A binder for this site on the male-specific submandibular salivary gland protein of Muroidea has to cover a chemically mixed surface. Its strands and loops place valine and isoleucine side chains among acidic and basic ones, so the problem is to shield the nonpolar patches from water while leaving the neighbouring charges solvated or paired. All structures and outcomes here were computed, and experiments might show something different.

Target sequence: MVKFLLLALALGVSCAQHQNLEVSPSEVDGKWHSLYIAADNKSKVSEGGPLRVYVKHLECSDECQTFTIKFYTKVENVCQEHRVVGRKGKDGKYITDFSGQNYFHVVEKADDTMTFHNVNVDDSGKTNVILVVGKGESSSIEQKQRFEKTAEKYDIPKENIEHLVTTDTCNQ

Starting binder sequence: NPPELSPEEQEERFIENYFQAKKIFKPRMKRKRKRYRRRRKGLSGEELRKAAQAERDEEQLEFIDFLEAFAEQNQ

Predicted starting complex, target first:
């Protein structure tokens, strides 16, 4: 059986769908900003959506076996602060309980960015989410283009991409 | 010889375990929240906010631990 990596190199497809990048506290800990988010159910991440999360701080402990996320959502244009704690499961992916159940892992990292794939399940069903966070309060055309390619790998339409950093009115 | 679960099968199993585990866990947490409310009685301001946050963090991690144990029993 040919592994996904070899097939992805030949076709340029699906390899990233199974990547789970390890991270360390020095790579994770600190202030972050949500740059772009995309979901196959657009209403979850559009204005007022329950998964439109404005990340502010990430940290991990116990060799990143525990992951803590501080973020805001907006409800009727009012910022609501959240603190979500999760634990790494046996398959190396993190499990959290926020607006349903979440199952996420890092699919791409660079010096100033990290990209997550998250599966959320609530009463309306399953939603695939891709989120890129960055250390800066702005994004480059290269970061946007990279995010579009990642969303495409997860079969998320370009029109479902939201440019979060330009709408983040919850900075503290 | 049997193949490992695909990512899609892993997600499906995760989803099934989540709903079943949550049904069992909810009644247990209702009793704990009653005890937490008693412990919080008489706290105010920042002490109340910190206590509530710690209780929420504890509940989140306890559910995740329960979910993992539940999933292991149902393999």
């Amino acid at each position: 059986m040919v592994k996904f990596l070899l097939l992805a190199l030949a076709l340029g497809v699906s390899c990233a769908q199974h990547q789970n990048l390890e991270v360390s506290p020095s790579e994770v800990d600190g202030k972050w900003h949500s740059l772009y988010i995309a979901a196959d159910n657009k209403s979850k991440v559009s204005e007022g959506g329950p998964l439109r999360v404005y990340v502010k701080h990430l940290e991990c402990s116990d060799e990143c076996q525990t992951f803590t996320i501080k973020f805001y959502t907006k409800v009727e244009n009012v910022c609501q602060e959240h603190r979500v704690v999760g634990r790494k499961g046996k398959d190396g992916k993190y499990i959290t309980d926020f607006s349903g159940q979440n199952y996420f892992h890092v699919v791409e990292k660079a010096d100033d960015t990290m990209t997550f794939h998250n599966v959320n399940v609530d009463d309306s069903g399953k939603t695939n989410v891709i989120l890129v966070v960055g250390k800066g309060e702005s994004s480059s055309i290269e970061q946007k283009q990279r995010f579009e390619k990642t969303a495409e790998k997860y079969d998320i339409p370009k029109e479902n991409i939201e440019h979060l950093v330009t709408t983040d009115t919850c900075n503290q | 010889n049997p193949p490992e679960l695909s990512p899609e099968e892993q997600e499906e199993r995760f989803i099934e375990n989540y709903f079943q585990a949550k049904k069992i866990f909810k009644p247990r947490m209702k009793r704990k929240r009653k005890r937490y409310r008693r412990r919080r009685k008489g706290l105010s301001g920042e002490e109340l906010r910190k206590a509530a946050q710690a209780e929420r963090d504890e509940e989140q991690l306890e559910f995740i631990d329960f979910l993992e144990a539940f999933a292991e029993q149902n393999q």

The binder, a 75-residue miniprotein, met the target with two helices. Each round edited the best design so far, called the parent, and was judged against it.

## Round 1: positions 60 and 63

Binder helix 2 received Gln60 to Arg and Phe63 to Tyr. Gln60 had hydrogen-bonded to the backbone of target Val85, and Phe63 had rested against target Asp97. The predicted verdict was essentially unchanged binding, and the parent stayed.

Arg60 lay against target Val84 and Asp97 and bonded to the Asp97 backbone, while Tyr63 hydrogen-bonded to target Gln101. The new contacts may simply have offset those given up.

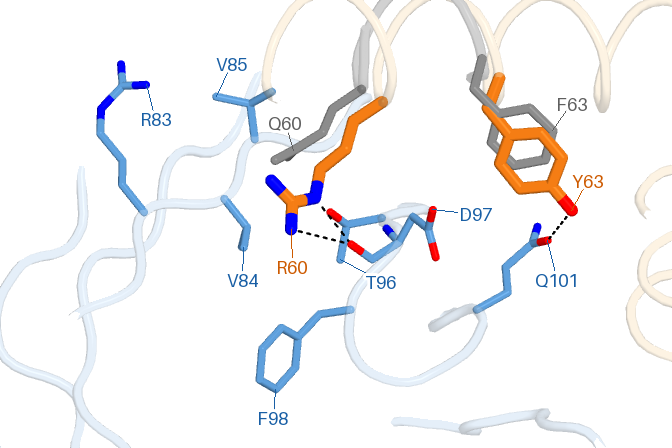
Gln60 to Arg and Phe63 to Tyr, with old side chains in gray, new ones in orange and target residues, including Val84, Val85, Asp97 and Gln101, in blue. Dashes in these pictures mark polar contacts in a single prediction; some don't hold up in repeat predictions, and the text doesn't count them.

## Round 2: positions 14 and 61

The edits were Phe14 to Leu in helix 1 and Leu61 to Asp in helix 2. Phe14 had touched target Ile95, Gln101 and Tyr103, and Leu61 had covered target Val85. The variant was predicted to be less able to bind and was dropped.

It could not be placed reliably on the target, leaving its contacts unknown. A carboxylate against a valine could be costly, but a smaller side chain at position 14 may also have mattered.

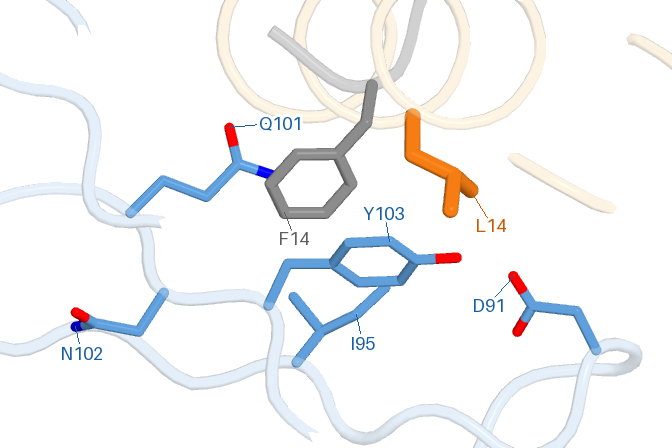
Phe14 to Leu, shown with target residues including Ile95, Gln101 and Tyr103.

## Round 3: positions 4 and 11

Glu4 to Asp altered a binder loop residue with no persistent target contact. Glu11 to Ile replaced a helix 1 residue that had touched target Tyr103 and Val119 and formed a salt bridge with Lys126. The pair was annotated as affinity-enhancing in the prediction, and both edits were carried forward.

Asp4 likewise found no lasting partner, while Ile11 lay against target Lys126. Lysine offers a hydrocarbon stem as well as a charge, and covering it may have been worth more than an exposed ion pair, although the edits were not tested separately.

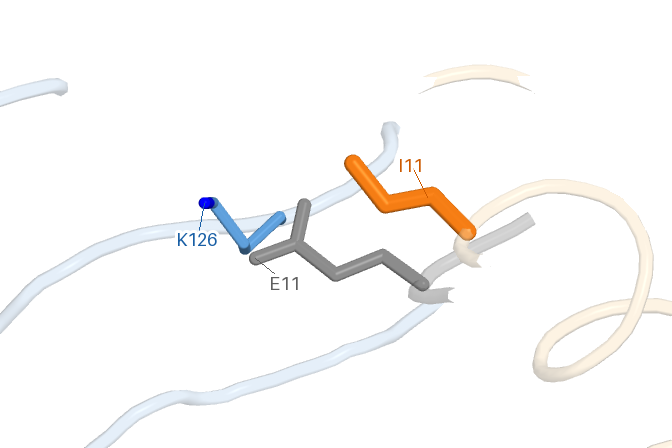
Glu11 to Ile beside target Lys126, with the old binder laid onto the new pose.

## Round 4: positions 61 and 63

Leu61 to Phe came with Phe63 to Tyr. In this parent, Leu61 had lain across target Val85, Gly86 and Arg87, and Phe63 against target Asp97. The variant lost predicted affinity and was set aside.

No dependable binding arrangement emerged. Since Tyr63 had been tolerated in round 1, albeit with a different companion edit, suspicion fell on Phe61, whose rigid ring may have fitted the strand poorly.

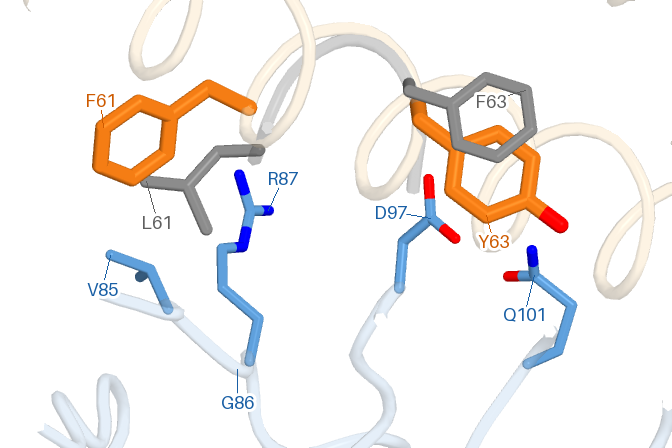
Leu61 to Phe and Phe63 to Tyr, with target Val85, Gly86, Arg87, Asp97 and Gln101.

## Round 5: positions 44 and 53

Ser44 to Gly changed a binder loop residue that had no regular target partner, and Gln53 to Glu changed a helix 2 residue that had leaned on target Arg83. Against the parent, modelled binding was stronger, and both edits were kept.

Glu53 retained that contact and added a salt bridge to Arg83, and binder Glu68 gained one to target Arg87. Glutamate supplies a complementary charge in nearly the shape of glutamine, which plausibly helped. Gly44 stayed outside the interface, though an effect on the loop could not be excluded.

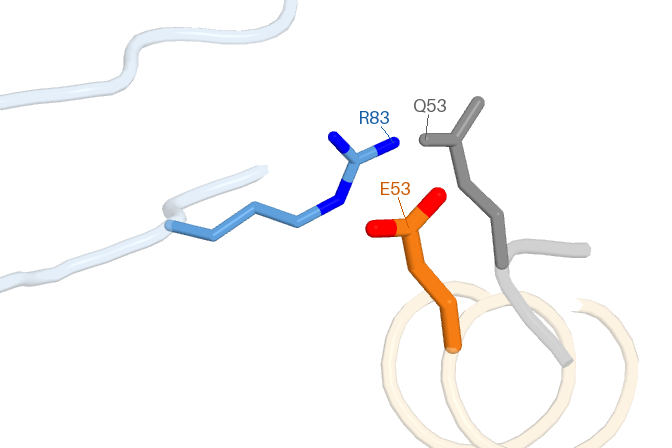
Gln53 to Glu beside target Arg83.

## Round 6: position 19

The only edit was Phe19 to His, in helix 1, where the phenyl ring had sat against target Asp123. Scoring it suggested better predicted binding, and His19 joined the parent.

His19 hydrogen-bonded to Asp123. Elsewhere, binder Phe14 picked up target Leu7 and Leu11, and the salt bridge from binder Glu68 disappeared. The gain belonged to this edit alone, probably because histidine can donate a hydrogen bond to a carboxylate that phenylalanine merely covers.

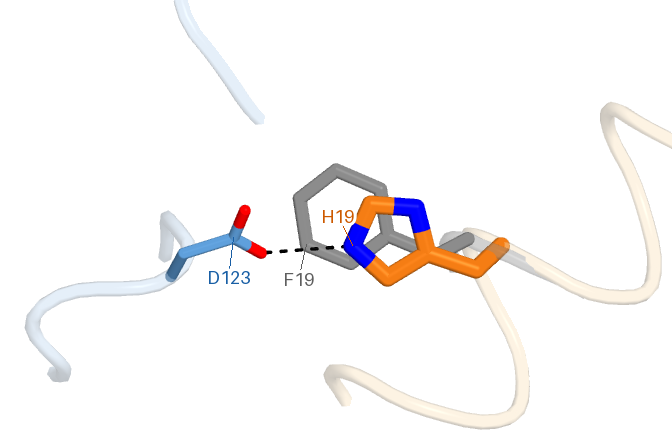
Phe19 to His beside target Asp123.

## Round 7: positions 3 and 18

Pro3 to Trp was paired with Tyr18 to Asp. Pro3, in a loop, had only grazed target Leu6, whereas Tyr18, in helix 1, had hydrogen-bonded to target Asp97 and lain over Asp97, Gly100 and Gln101. The computed verdict was greatly reduced binding, and neither edit was kept.

Trp3 held no lasting contact. Asp18 bonded to Gln101 but no longer reached Asp97 or Gly100, and binder Phe14 left the target leucines. Removing the ring and bringing a negative charge near Asp97 seemed the likelier cause.

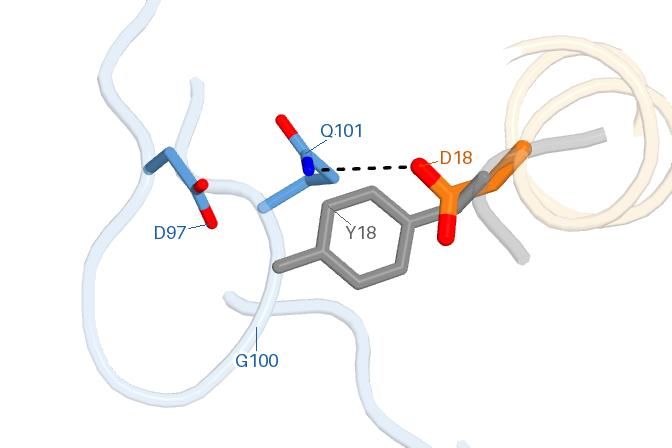
Tyr18 to Asp, with target Asp97, Gly100 and Gln101.

## Round 8: positions 53 and 72

Glu53 to Ala and Glu72 to Leu replaced helix 2 residues that had formed salt bridges with target Arg83 and Lys90, respectively. The variant was expected to be far less able to bind, so the parent stood.

Neither new side chain engaged the target consistently. Binder Glu68 regained its bridge to target Arg87, apparently without making up the loss. Charge pairing along this helix therefore looked important, though the share of each position remained unknown.

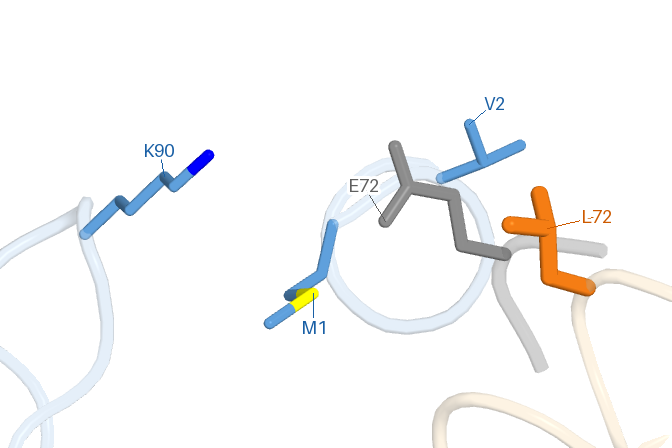
Glu72 to Leu, with target Met1, Val2 and Lys90.

## Round 9: positions 18 and 60

The edits were Tyr18 to Asn and Gln60 to Met. Tyr18 had bonded to target Asp97 and covered Gly100 and Gln101, while Gln60 had bonded to the backbone of target Arg83 and Val85. The prediction marked the pair as strongly affinity-reducing, and it was discarded.

The modelled complex was too uncertain to read contacts from. Asparagine lacks the reach of tyrosine, and methionine cannot reproduce an amide's hydrogen bonds to a strand, so either edit could have been responsible.

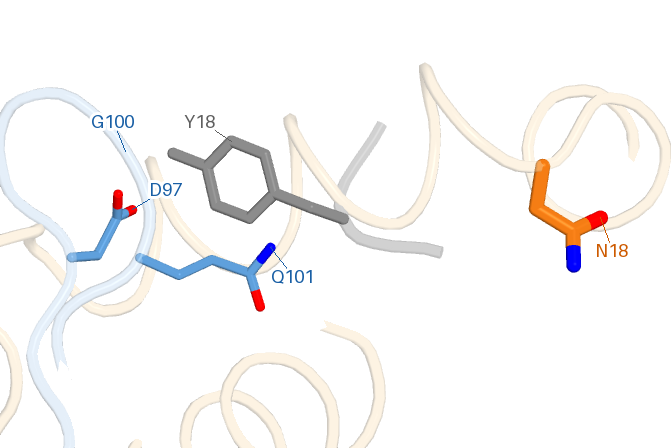
Tyr18 to Asn near target Asp97, Gly100 and Gln101, with the variant laid onto the parent's pose.

## Round 10: positions 11 and 19

Ile11 to Thr was combined with His19 to Phe. Ile11 had touched target Gly125 and Lys126, and His19 had bonded to target Asp123. The variant lost a great deal of predicted affinity and was not retained.

Thr11 only brushed Lys126, and Phe19 met Asp123 without a hydrogen bond. Reversing round 6 probably explained some of the loss, and the smaller, more polar threonine may have added to it.

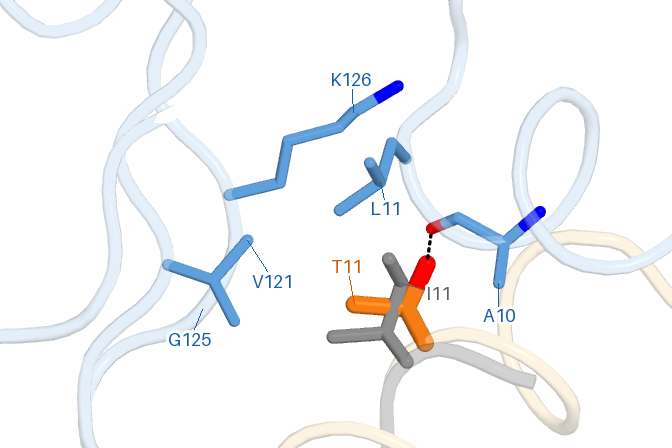
Ile11 to Thr, with target residues including Val121, Gly125 and Lys126.

## Round 11: positions 10 and 61

Gln10 to Tyr changed a helix 1 residue that had touched target Ala10, and Leu61 to Ser changed one that had spanned target Thr66, Val85, Gly86 and Arg87. Relative to the parent, predicted binding was far weaker, and the edits were dropped.

The binder had no well-defined placement. Serine would leave much of leucine's patch uncovered, a reading consistent with rounds 2 and 4, but the bulk of Tyr10 may also have interfered.

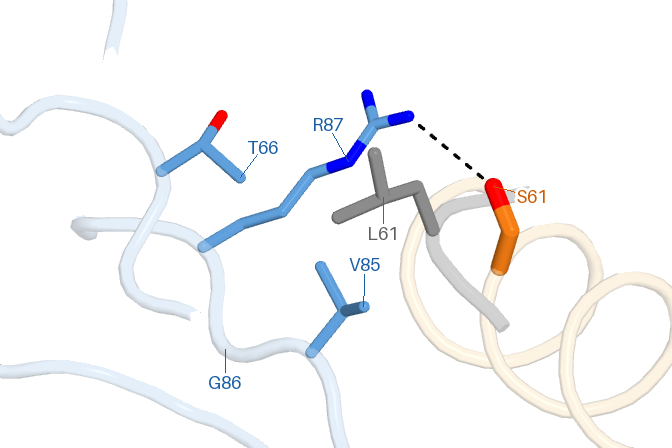
Leu61 to Ser, with target Thr66, Val85, Gly86 and Arg87.

## Round 12: positions 57 and 63

Helix 2 received Asp57 to Trp and Phe63 to Trp. Asp57 had paired with target Arg83 and touched Val85, and Phe63 had rested on target Asp97. Scoring pointed to much poorer predicted binding, and the parent remained.

Trp57 covered target Arg83, Val84 and Val85 without a salt bridge, while Trp63 touched Asp97 and bonded to target Gln101. The binder shifted, and its Ile11 moved from target Lys126 to Tyr103 and Val119. The large rings may have gained local contact at the expense of charge pairing and overall fit.

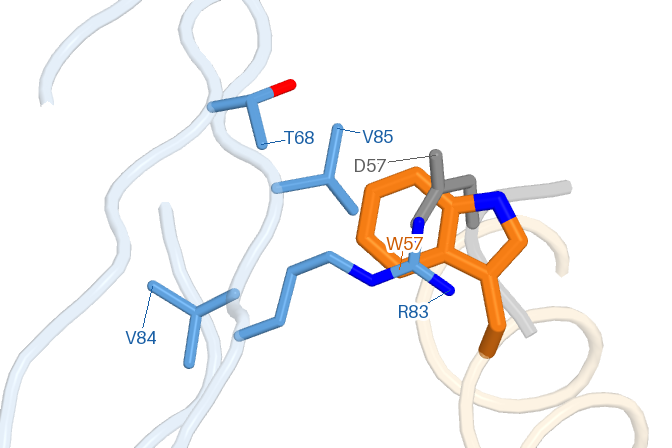
Asp57 to Trp, with target Thr68, Arg83, Val84 and Val85.

## Round 13: positions 14 and 36

Helix 1 received Phe14 to Gln and Tyr36 to Trp. Phe14 had touched target Leu7, Leu11, Gln101, Tyr103 and Val121, with its backbone bonded to Gln101, while Tyr36 had no persistent contact. The predicted verdict was improved binding, and both edits were carried forward.

Gln14 kept the backbone bond and the contacts with Gln101 and Val121, and added a side-chain hydrogen bond to Gln101. Binder Ile11 also reached Val121. A well-placed polar partner may have outweighed the lost aromatic packing, although Trp36, still outside the interface, could have contributed indirectly.

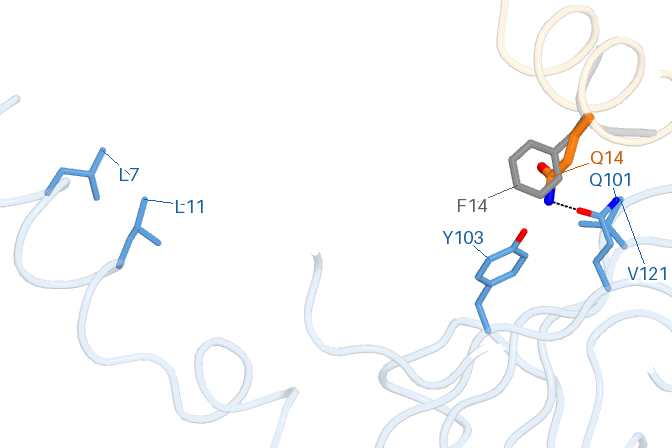
Phe14 to Gln, with target Leu7, Leu11, Gln101, Tyr103 and Val121.

## Round 14: positions 61 and 64

Leu61 to Val came with Ile64 to Phe, a turn further along helix 2. Leu61 had spanned target Thr66 and Val85 through Arg87, and Ile64 had met target Ile95. The variant was predicted to be much less able to bind and was rejected.

Val61 reached only Arg87, while Phe64 spread over target Ile95, Thr96 and Asp97. The shorter valine probably sacrificed useful packing, and the ring either failed to compensate or did harm itself.

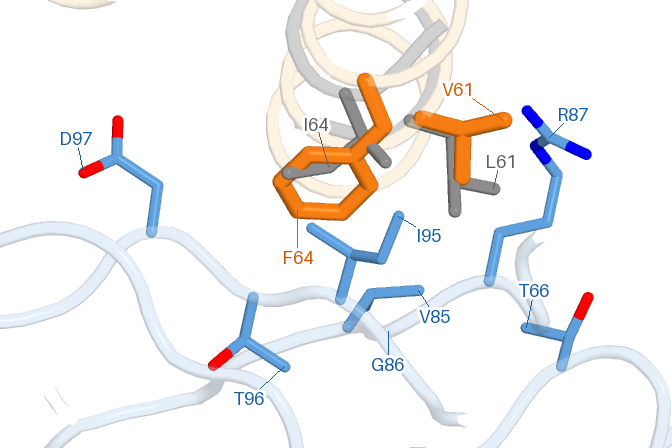
Ile64 to Phe and Leu61 to Val, with target residues including Thr66, Val85, Arg87, Ile95 and Asp97.

## Round 15: positions 3 and 71

Pro3 to Ala, in a loop, and Ala71 to Leu, in helix 2, changed residues with no lasting target contact in this parent. The computed annotation was roughly affinity-neutral, and neither edit was adopted.

Ala3 remained unengaged, and Leu71 just skimmed target Gln101 and Tyr103. Binder Glu68 gained a bond to the backbone of target Lys90, while binder Gln14 lost touch with target Val121. These small changes may have cancelled out.

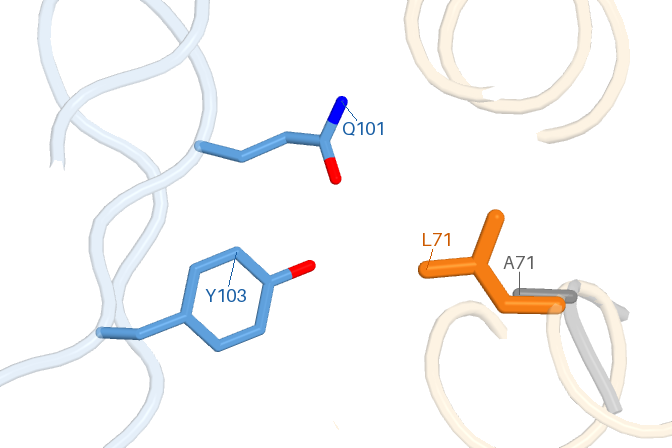
Ala71 to Leu near target Gln101 and Tyr103, with the old binder laid onto the new pose.

## Round 16: positions 38 and 49

Arg38 to Lys in helix 1 and Arg49 to Glu in helix 2 replaced residues without regular target partners. The variant kept about the same predicted affinity, and the parent was retained.

Neither replacement engaged the target, which probably explained why even a charge reversal made little difference.

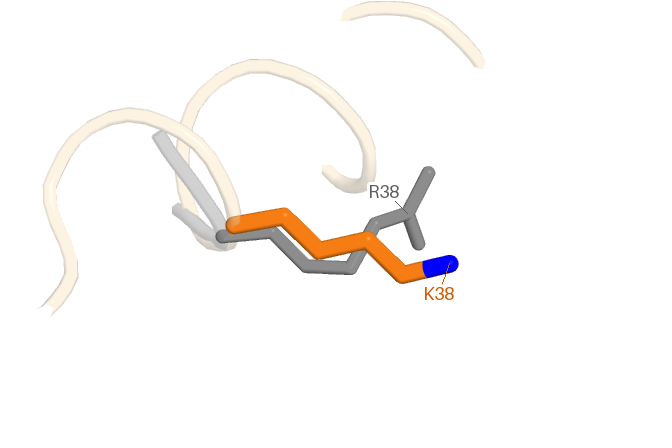
Arg38 to Lys, with no target residue close enough to be drawn.

## The resulting design

The best design came from round 13, and its predicted binding was far better than that of the start, with a confidently modelled interface. It carried Glu4 to Asp, Glu11 to Ile, Phe14 to Gln, Phe19 to His, Tyr36 to Trp, Ser44 to Gly and Gln53 to Glu.

Final binder sequence: NPPDLSPEEQIERQIENYHQAKKIFKPRMKRKRKRWRRRRKGLGGEELRKAAEAERDEEQLEFIDFLEAFAEQNQ

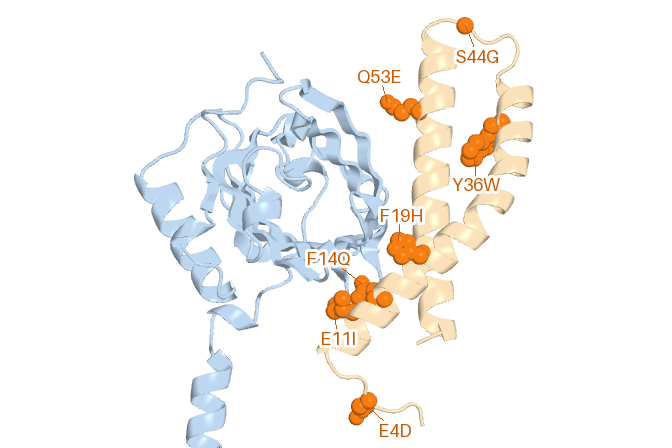
The whole final complex, with the target in pale blue, the binder in pale orange and side chains that differ from the start as orange spheres.

## What the predictions favored

On binder helix 1, the predictions favored nonpolar packing beside specific polar contacts. Ile11 and Ile15 covered the region around target Val121, while Gln14, Tyr18 and His19 hydrogen-bonded to target Gln101, Asp97 and Asp123, respectively, and binder Lys22 paired with Asp97. Only the preference for His19 rested on an isolated edit, so the others were inferred from paired edits or modelled contacts.

On helix 2, they favored acids facing the target's bases: binder Glu53 and Asp57 at target Arg83, Asp65 at Arg87, and Glu72 at Lys90. Among these, binder position 60 suited a side chain able to bond to the target backbone, while Leu61 and Ile64 supplied medium-sized aliphatic packing over target Val85 and Ile95.

The predictions disfavored variants that replaced binder Leu61, put a short polar residue in place of Tyr18, traded salt-bridging acids on helix 2 for nonpolar residues, or brought bulky rings to positions 57 or 64. Overall, they favored side chains matched in size and polarity to the target groups they faced over those that merely covered more surface.